A protein surface on which small hydrophobic patches lie among charged side chains poses a problem of desolvation. A binder gains by covering the nonpolar groups, but pays for every polar group that it takes out of water without supplying a partner. The site considered here, on an RNA-binding S4 domain-containing protein, was such a surface, with valine and isoleucine set among lysine, arginine and glutamate on strands and adjoining loops.

Target sequence: MTANEGSVRVDSWIWSVRLTKTRSQAATAVRGGHVKVNGERVKAAHALRVGDEVRLRHGGRERIVIVKRLIRKRVGAPVAVECYADHSPPPPPPVEVPVVARRERGAGRPTKRERRELDRLRGGR

The starting binder was a nanobody (VHH): DVQLQASGGGSVQAGGSLRLSCVASQNAFRTGFSGWYRQVPGSQRERVALIIDDELFYAGSVEGRFTISRDNAKNSIYLQMNNLKPEDSAVYYCRAAYGRMYWGQGTQVTVSS

Predicted complex (target, then binder):
């Protein structure tokens, strides 16, 4: 339970865990002041560590996530959600957004390959 | 607002043990993020032990000696510190996420050689 001593760039991590659609969107969000780490605006190259809080304003929502895994490559959605704890505030009251569809899209279990990738990130046990 | 109260610090000889407690005014430790950090004068606060989505993380310098635990019925987290060393001397802070990040006041731990 000790394998999380390194760091990764905040812009890379945001994209890798699918909080933005593209790497460029992640970098633009950081440069534009839409990303805070532990309450402070940061540079795109800022080094994230496990336990850091990342606050992102993007796509009309605010996301507040806690870093669990430091990854450097973009992963599938089931793996991505395992890399952070989602502490985001509730979205604004929905006017025309179906909640059921949202829940099911993000609920898939990792595949066998994705599970091996998660195990490698946790130190391979 | 959530208020966190850390306690259990004190002075102890090297090799000794202490148990820190942190009580939250709300159910801030149920799931998500909580943990212990420490700070010596002139340095940034450093991670000691974290609970993130029921998964435990330890700094390498304390692994095998320190144990973080949570008791949701008491809205508390704990840090059992065994085989203490002089380099463990610091102010220890608890931290929680409950919509926002919150810090406790801190409790001093002093380990004599």
């Amino acid at each position: 339970m000790t394998a999380n001593e390194g760091s990764v760039r905040v812009d890379s991590w945001i994209w890798s865990v699918r909080l933005t659609k593209t790497r460029s969107q992640a970098a633009t969000a950081v440069r534009g002041g839409h990303v805070k780490v532990n309450g402070e605006r940061v540079k795109a190259a800022h080094a994230l560590r496990v336990g850091d809080e990342v606050r992102l304003r993007h796509g009309g929502r605010e996301r507040i996530v806690i870093v669990k895994r430091l990854i450097r490559k973009r992963v599938g959605a089931p793996v991505a959600v395992e890399c952070y704890a989602d502490h985001s505030p509730p979205p604004p009251p929905p006017v025309e957004v179906p909640v059921v569809a949202r829940r099911e899209r993000g609920a898939g279990r990792p595949t066998k390959r994705e599970r091996r990738e998660l195990d490698r990130l946790r130190g391979g046990r | 607002d959530v208020q966190l109260q850390a306690s259990g610090g004190g002075s102890v000889q090297a090799g000794g043990s202490l148990r820190l407690s942190c009580v939250a005014s709300q159910n801030a430790f149920r799931t998500g993020f909580s943990g212990w950090y420490r700070q010596v004068p002139g340095s940034q606060r450093e991670r000691v032990a974290l609970i993130i989505d029921d998964e435990l993380f330890y700094a390498g310098s304390v692994e095998g000696r320190f144990t973080i635990s949570r008791d949701n019925a008491k809205n508390s987290i704990y840090l059992q510190m065994n085989n203490l060393k002089p380099e463990d001397s610091a102010v220890y802070y608890c931290r929680a996420a409950y919509g926002r990040m919150y810090w406790g006041q801190g409790t001093q731990v002093t380990v004599s050689s």

Numbering runs sequentially along each chain and follows no antibody scheme. All structures, and all judgments of whether binding rose, fell or held, came from computation rather than measurement.

In the starting model, binder F33 in CDR1 lay against target G51 and I66, with binder I52 and M101 also meeting that isoleucine. In CDR2, D53 and E55 formed salt bridges with target K68 and R69, respectively, and F57 covered target V50. Framework R47 hydrogen-bonded to the backbone of that valine. Each mutant was made from the best design so far and compared with it.

After G32K/A97G, the predicted affinity for the target was about the same. Binder G32 in CDR1 and A97 in CDR3 had each only grazed target H87. The new lysine rested against that histidine, while the new glycine lost contact with the target. A small gain may have offset a small loss, and the starting design was retained.

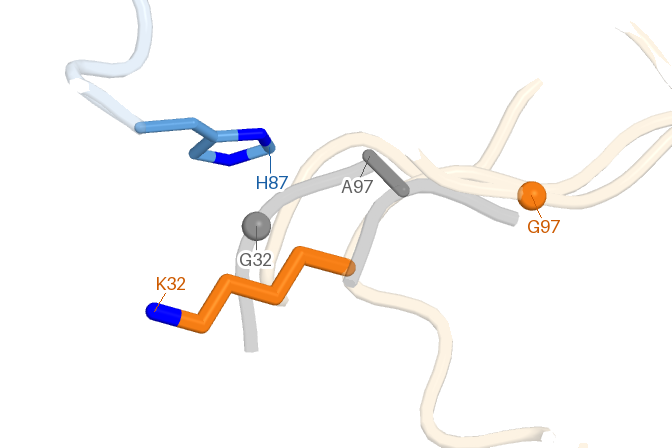
G32K/A97G near target H87, with old side chains gray, new ones orange and target residues blue, as in all the close-ups. Each close-up shows one of several predicted models, with close polar atoms joined by dashes; a bond that most other predictions lack is treated as absent in the text.

Of the starting design and its E55Q/A97V mutant, the better predicted binder was the starting design. Glutamine resembles glutamate in shape but has no charge, and the salt bridge to target R69 gave way to a hydrogen bond with target K68. Binder V97 reached target I66 and R95 gained a hydrogen bond to target N38, but G60 lost its backbone bond to target E5. The new contacts apparently did not repay the losses.

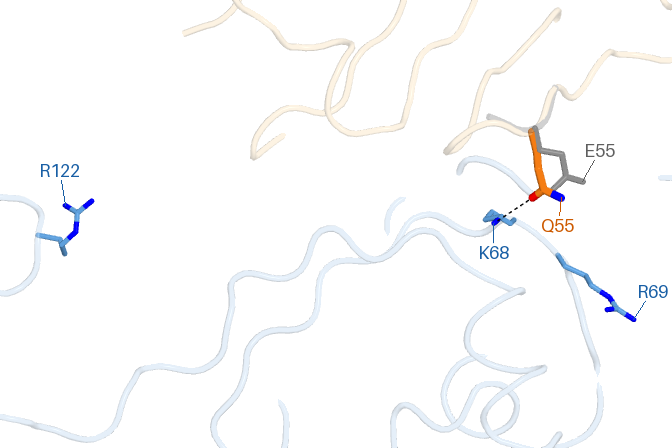
E55Q with target K68, R69 and R122.

Predicted affinity following D53Y/E55N fell far below that of the starting design. The mutant could not be placed reliably on the target, so its contacts were unknown. Both CDR2 carboxylates that had paired with target K68 and R69 were gone, which offered a plausible explanation.

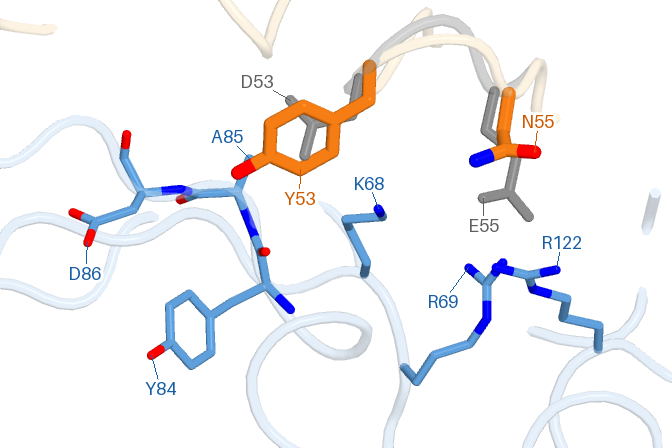
D53Y/E55N laid onto the earlier design's pose, with target K68, R69 and Y84 to D86 among the residues drawn.

Under R95L/R100F, computed affinity went down steeply, and no dependable binding geometry emerged. Of these two CDR3 arginines, R95 had only brushed target N38 and R100 had made no consistent contact. Such sparse contacts did not explain the cost of making both positions hydrophobic.

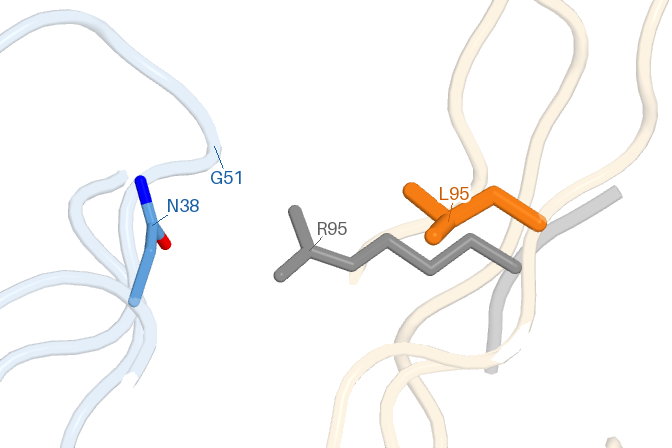
R95L with target N38 and G51.

When F33Y/E55F was applied, binding was predicted to weaken greatly, and the binder's position again became uncertain. Tyrosine added a hydroxyl to the ring that had lain on target G51 and I66, where it may have lacked room or a partner. Phenylalanine at binder position 55 could not form the salt bridge to target R69. Either substitution could have been responsible.

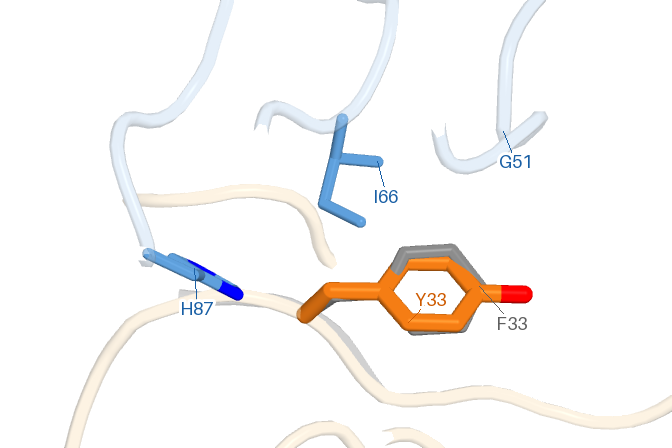
F33Y laid onto the earlier design's pose, with target G51, I66 and H87.

Within the binder, the D53S/A97H change increased predicted affinity. Serine gave up the salt bridge to target K68 and the contact with target A85, though it still touched the lysine. Where alanine had scarcely reached the target, H97 lay against target E53, I66 and H87 and hydrogen-bonded to both the glutamate and the histidine. An imidazole offers a flat face and polar nitrogens together, which probably suited this mixed patch. Binder E55 now paired with both target K68 and R69, perhaps compensating for the missing aspartate. This mutant became the best design so far.

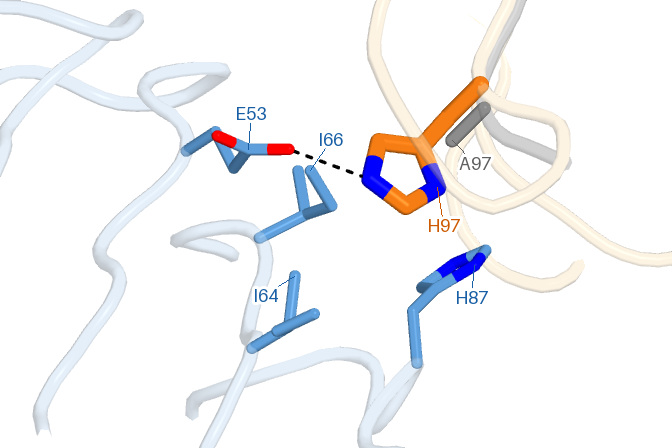
A97H with target E53, I64, I66 and H87.

After E55G/Y58N, the modelled affinity was much lower, and no trustworthy complex was obtained. Glycine removed both salt bridges of binder E55 and may also have loosened CDR2. Binder Y58 had bonded to target M1 from backbone to backbone, which asparagine could in principle also do, so the lost charge was the likelier cause.

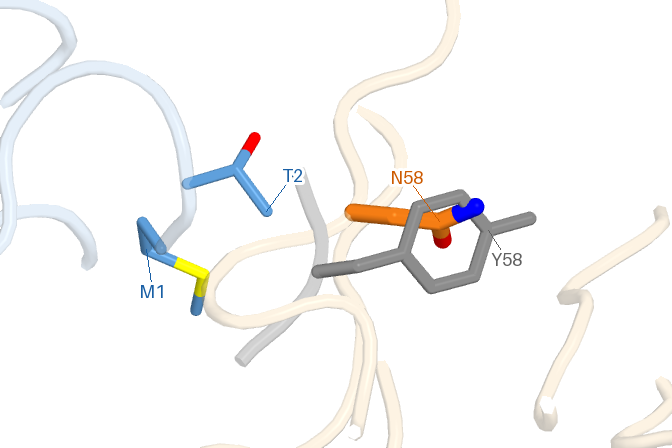
Y58N laid onto the earlier design's pose, with target M1 and T2.

Between the best design so far and its F57H/A59F mutant, the calculation favored the mutant. Histidine at CDR2 position 57 kept the contact with target V50 but relinquished one with target M1. Binder A59 had made no lasting contact, whereas F59 also settled against target V50. Covering the valine with a second ring plausibly buried more nonpolar surface, and both substitutions were carried forward.

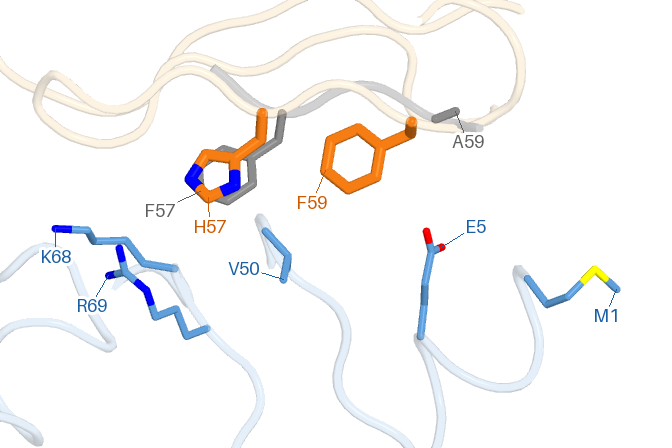
F57H/A59F with target M1, E5, V50, K68 and R69.

With the updated design as reference, predicted affinity following L50I/F59H decreased. In CDR2, I50 met target V50 more fully than leucine had, but the more polar H59 left that valine and only skimmed target M1. Binder R47 lost its hydrogen bond to the target V50 backbone, along with its contact with the like-charged target R49, to which binder Q44 now bonded. Poorer coverage around the valine may have outweighed these compensations.

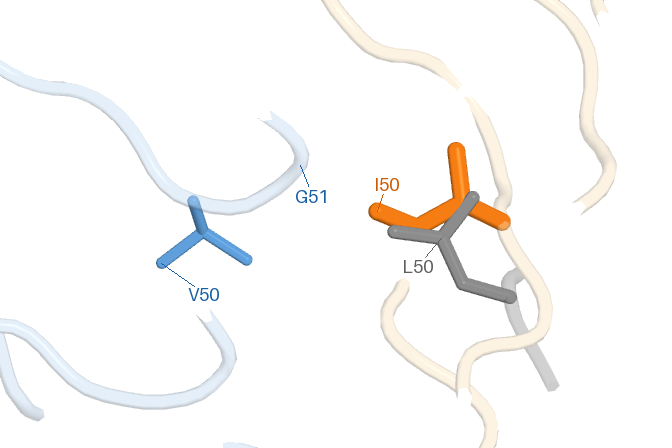
L50I with target V50 and G51.

Under F33W/S53F, expected affinity dropped sharply, and the model could not settle on a binding mode. Tryptophan enlarged the ring facing target G51 and I66, while phenylalanine replaced a small serine that by then only grazed target A85. Crowding at either position was possible, but could not be confirmed.

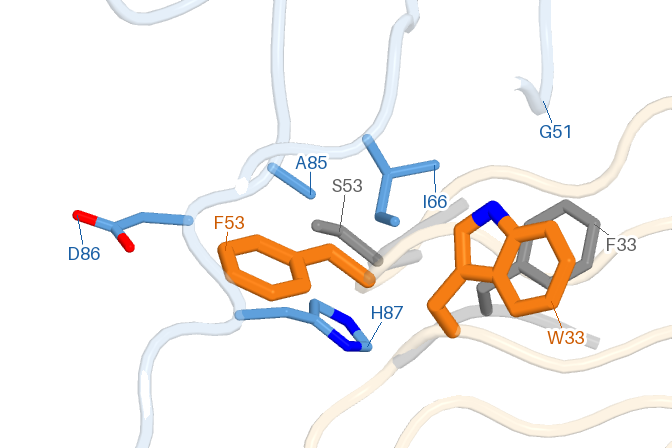
F33W/S53F with target G51, I66, A85, D86 and H87.

When R30S/G32K was introduced into CDR1, the interaction was predicted to strengthen. Neither arginine nor serine at position 30 engaged the target consistently. Binder K32 lay along target A85 and H87 and made a backbone hydrogen bond to the histidine, with no salt bridge involved. The same substitution had brought no net gain alongside A97G, so its value may have depended on its surroundings, including H97, or the loss of R30 may have helped indirectly. Both substitutions entered the best design so far.

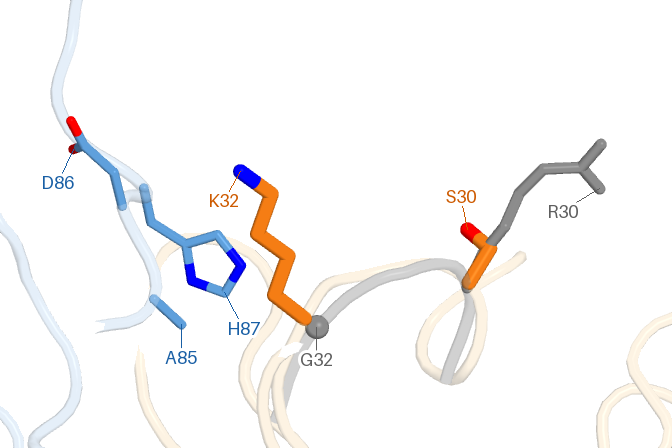
G32K/R30S with target A85, D86 and H87.

The K32M/M101R change greatly decreased the binder's computed affinity. Although similar to lysine in length, M32 made only glancing contact with target A85, D86 and H87, and the backbone hydrogen bond disappeared. In CDR3, R101 bonded to the backbone of target N38, whereas methionine had lightly touched target G51, E53 and I66. Binder F33 left target G51 as I52, S53 and R95 gained contacts, suggesting an unfavorable shift of the interface.

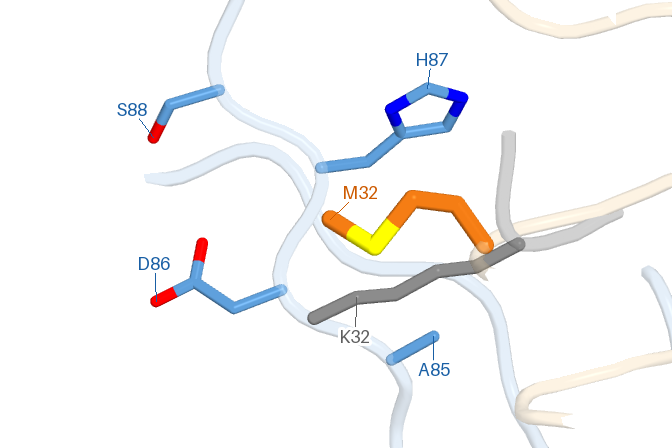
K32M with target A85, D86, H87 and S88.

After F33L/L50T, the predicted affinity was far lower. Binder L33 still reached target I66 but no longer covered target G51, and T50 lost the slight contact that leucine had made with target V50 and G51. Binder I52 gained contact with target I66, but a salt bridge that R47 had by then formed with target E5 was lost. Glycine leaves the backbone exposed, and a flat ring probably covered it better than a branched side chain could.

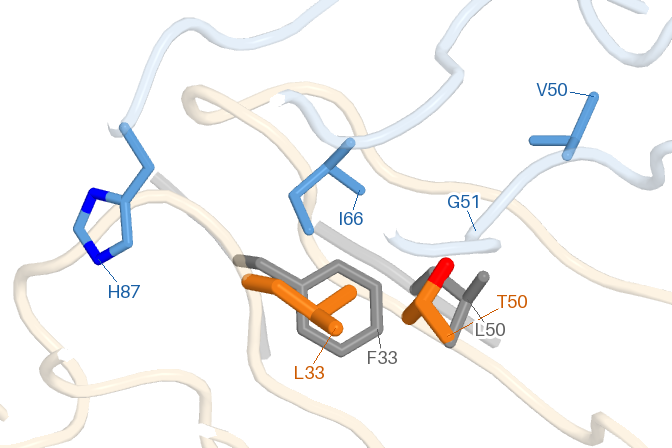
F33L/L50T with target V50, G51, I66 and H87.

Of the best design so far and its T31I/L50F mutant, the former was predicted to bind far better. In CDR1, I31 lost threonine's light touch on target H87. Binder F50 pressed against target G51, and I52 and F59 gained contacts, but the bonds from binder R47 to target E5 and from binder H97 to target H87 broke. The larger ring may have gained its contact by displacing the binder.

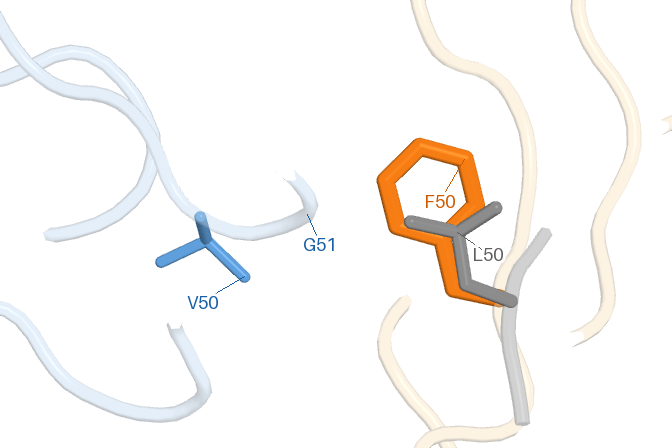
L50F with target V50 and G51.

Modelled affinity following L50Y/E55T declined severely, and the docking arrangement was left in doubt. Tyrosine put a bulky, hydroxyl-bearing ring beside target V50 and G51, while the short, neutral threonine could form no salt bridge to target K68 or R69. Both positions had been altered in earlier unfavorable mutants, and their effects could not be separated.

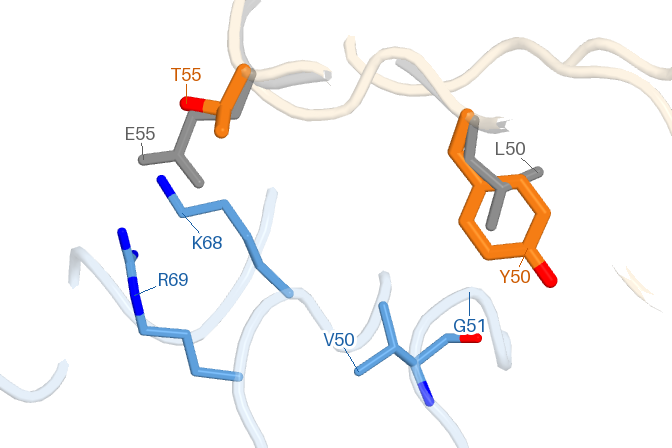
E55T/L50Y laid onto the earlier design's pose, with target V50, G51, K68 and R69.

Under F59D/G99D, predicted affinity went down markedly. Binder D59 abandoned target V50, as might be expected of a carboxylate facing a hydrocarbon side chain. In CDR3, D99 preserved glycine's backbone hydrogen bond to target R55 but added no salt bridge. Binder K32 moved from target H87 to D86, and R47 separated from target E5. A new backbone bond between binder Y98 and target H87 apparently did not compensate.

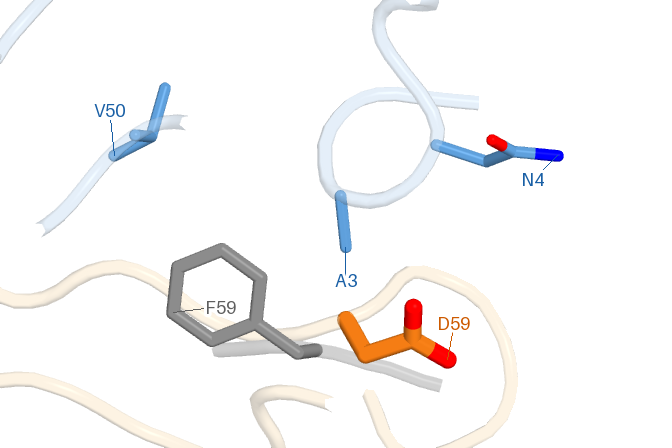
F59D with target A3, N4 and V50.

When E55W/R100K was applied, binding was expected to weaken. Tryptophan lay against target K68 and R69, and binder I52 and H57 gained contacts, but both salt bridges were lost. Binder K100 skimmed target E53 and R55 just as arginine had. The loss therefore probably arose at position 55, where an aromatic surface seemed an incomplete replacement for a charge.

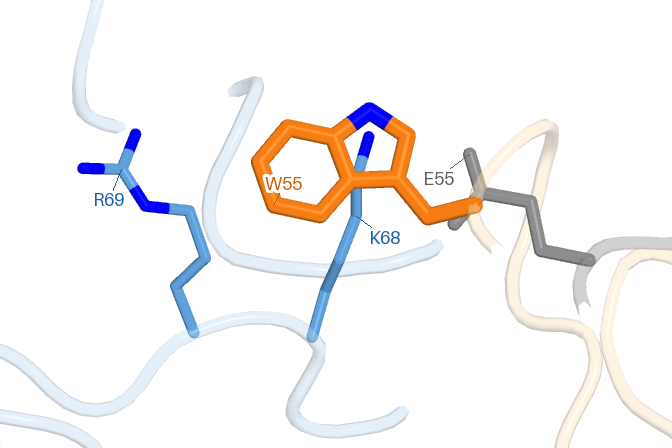
E55W with target K68 and R69.

Within the binder, the T31V/H97A change caused a large decrease in predicted affinity. Binder V31 no longer reached target H87. Alanine at position 97 still touched that histidine, but lost both hydrogen bonds and the contacts with target E53 and I66. Binder K32 also let go of target H87, and R47 of target E5. This supported a role for H97 in organizing the interface, although a contribution from T31V could not be excluded.

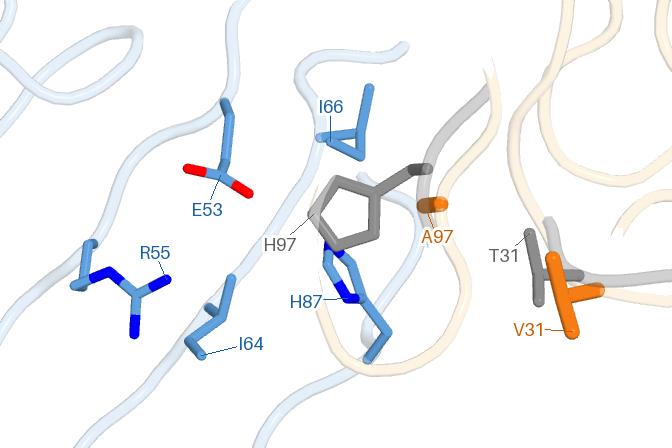
H97A/T31V with target E53, R55, I64, I66 and H87.

The best design overall carried R30S/G32K/D53S/F57H/A59F/A97H. It was predicted to bind far better than the starting nanobody, and its interface was modelled with confidence.

Final sequence: DVQLQASGGGSVQAGGSLRLSCVASQNAFSTKFSGWYRQVPGSQRERVALIISDELHYFGSVEGRFTISRDNAKNSIYLQMNNLKPEDSAVYYCRAHYGRMYWGQGTQVTVSS

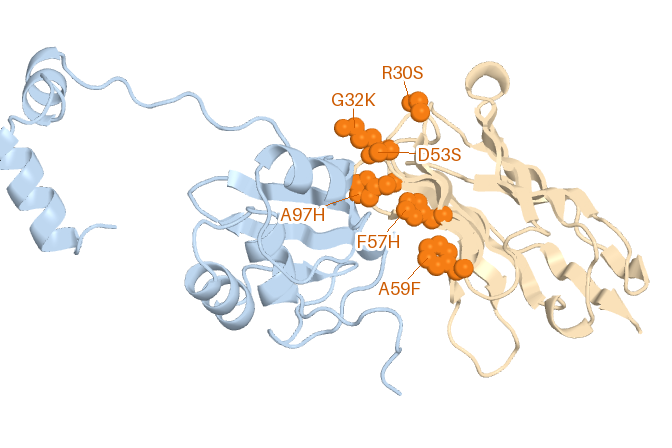
The whole final complex, with the target pale blue, the binder pale orange and the side chains that differ from the start as orange spheres.

Because substitutions came in pairs, the preferences at individual positions remained inferences. The predictions favored a binder with phenylalanine at 33 over target G51 and I66, and rings at 57 and 59, the latter nonpolar, against target V50. They favored glutamate at 55 opposite target K68 and R69, with I52 alongside the lysine, while serine sufficed at 53. Histidine at 97 supplied both packing and hydrogen bonds among target E53, I66 and H87, joined by lysine at 32 along target A85 and H87. Binder R47, bonded to target E5 and the V50 backbone, and the binder G99 backbone, bonded to target R55, completed the interface.

The predictions argued against removing the charge at 55, replacing F33 or L50, putting an aromatic ring at 53 or a polar residue at 59, and making both 95 and 100 hydrophobic. Added contacts were no guarantee of better predicted binding, particularly when an existing salt bridge or hydrogen bond was given up in exchange.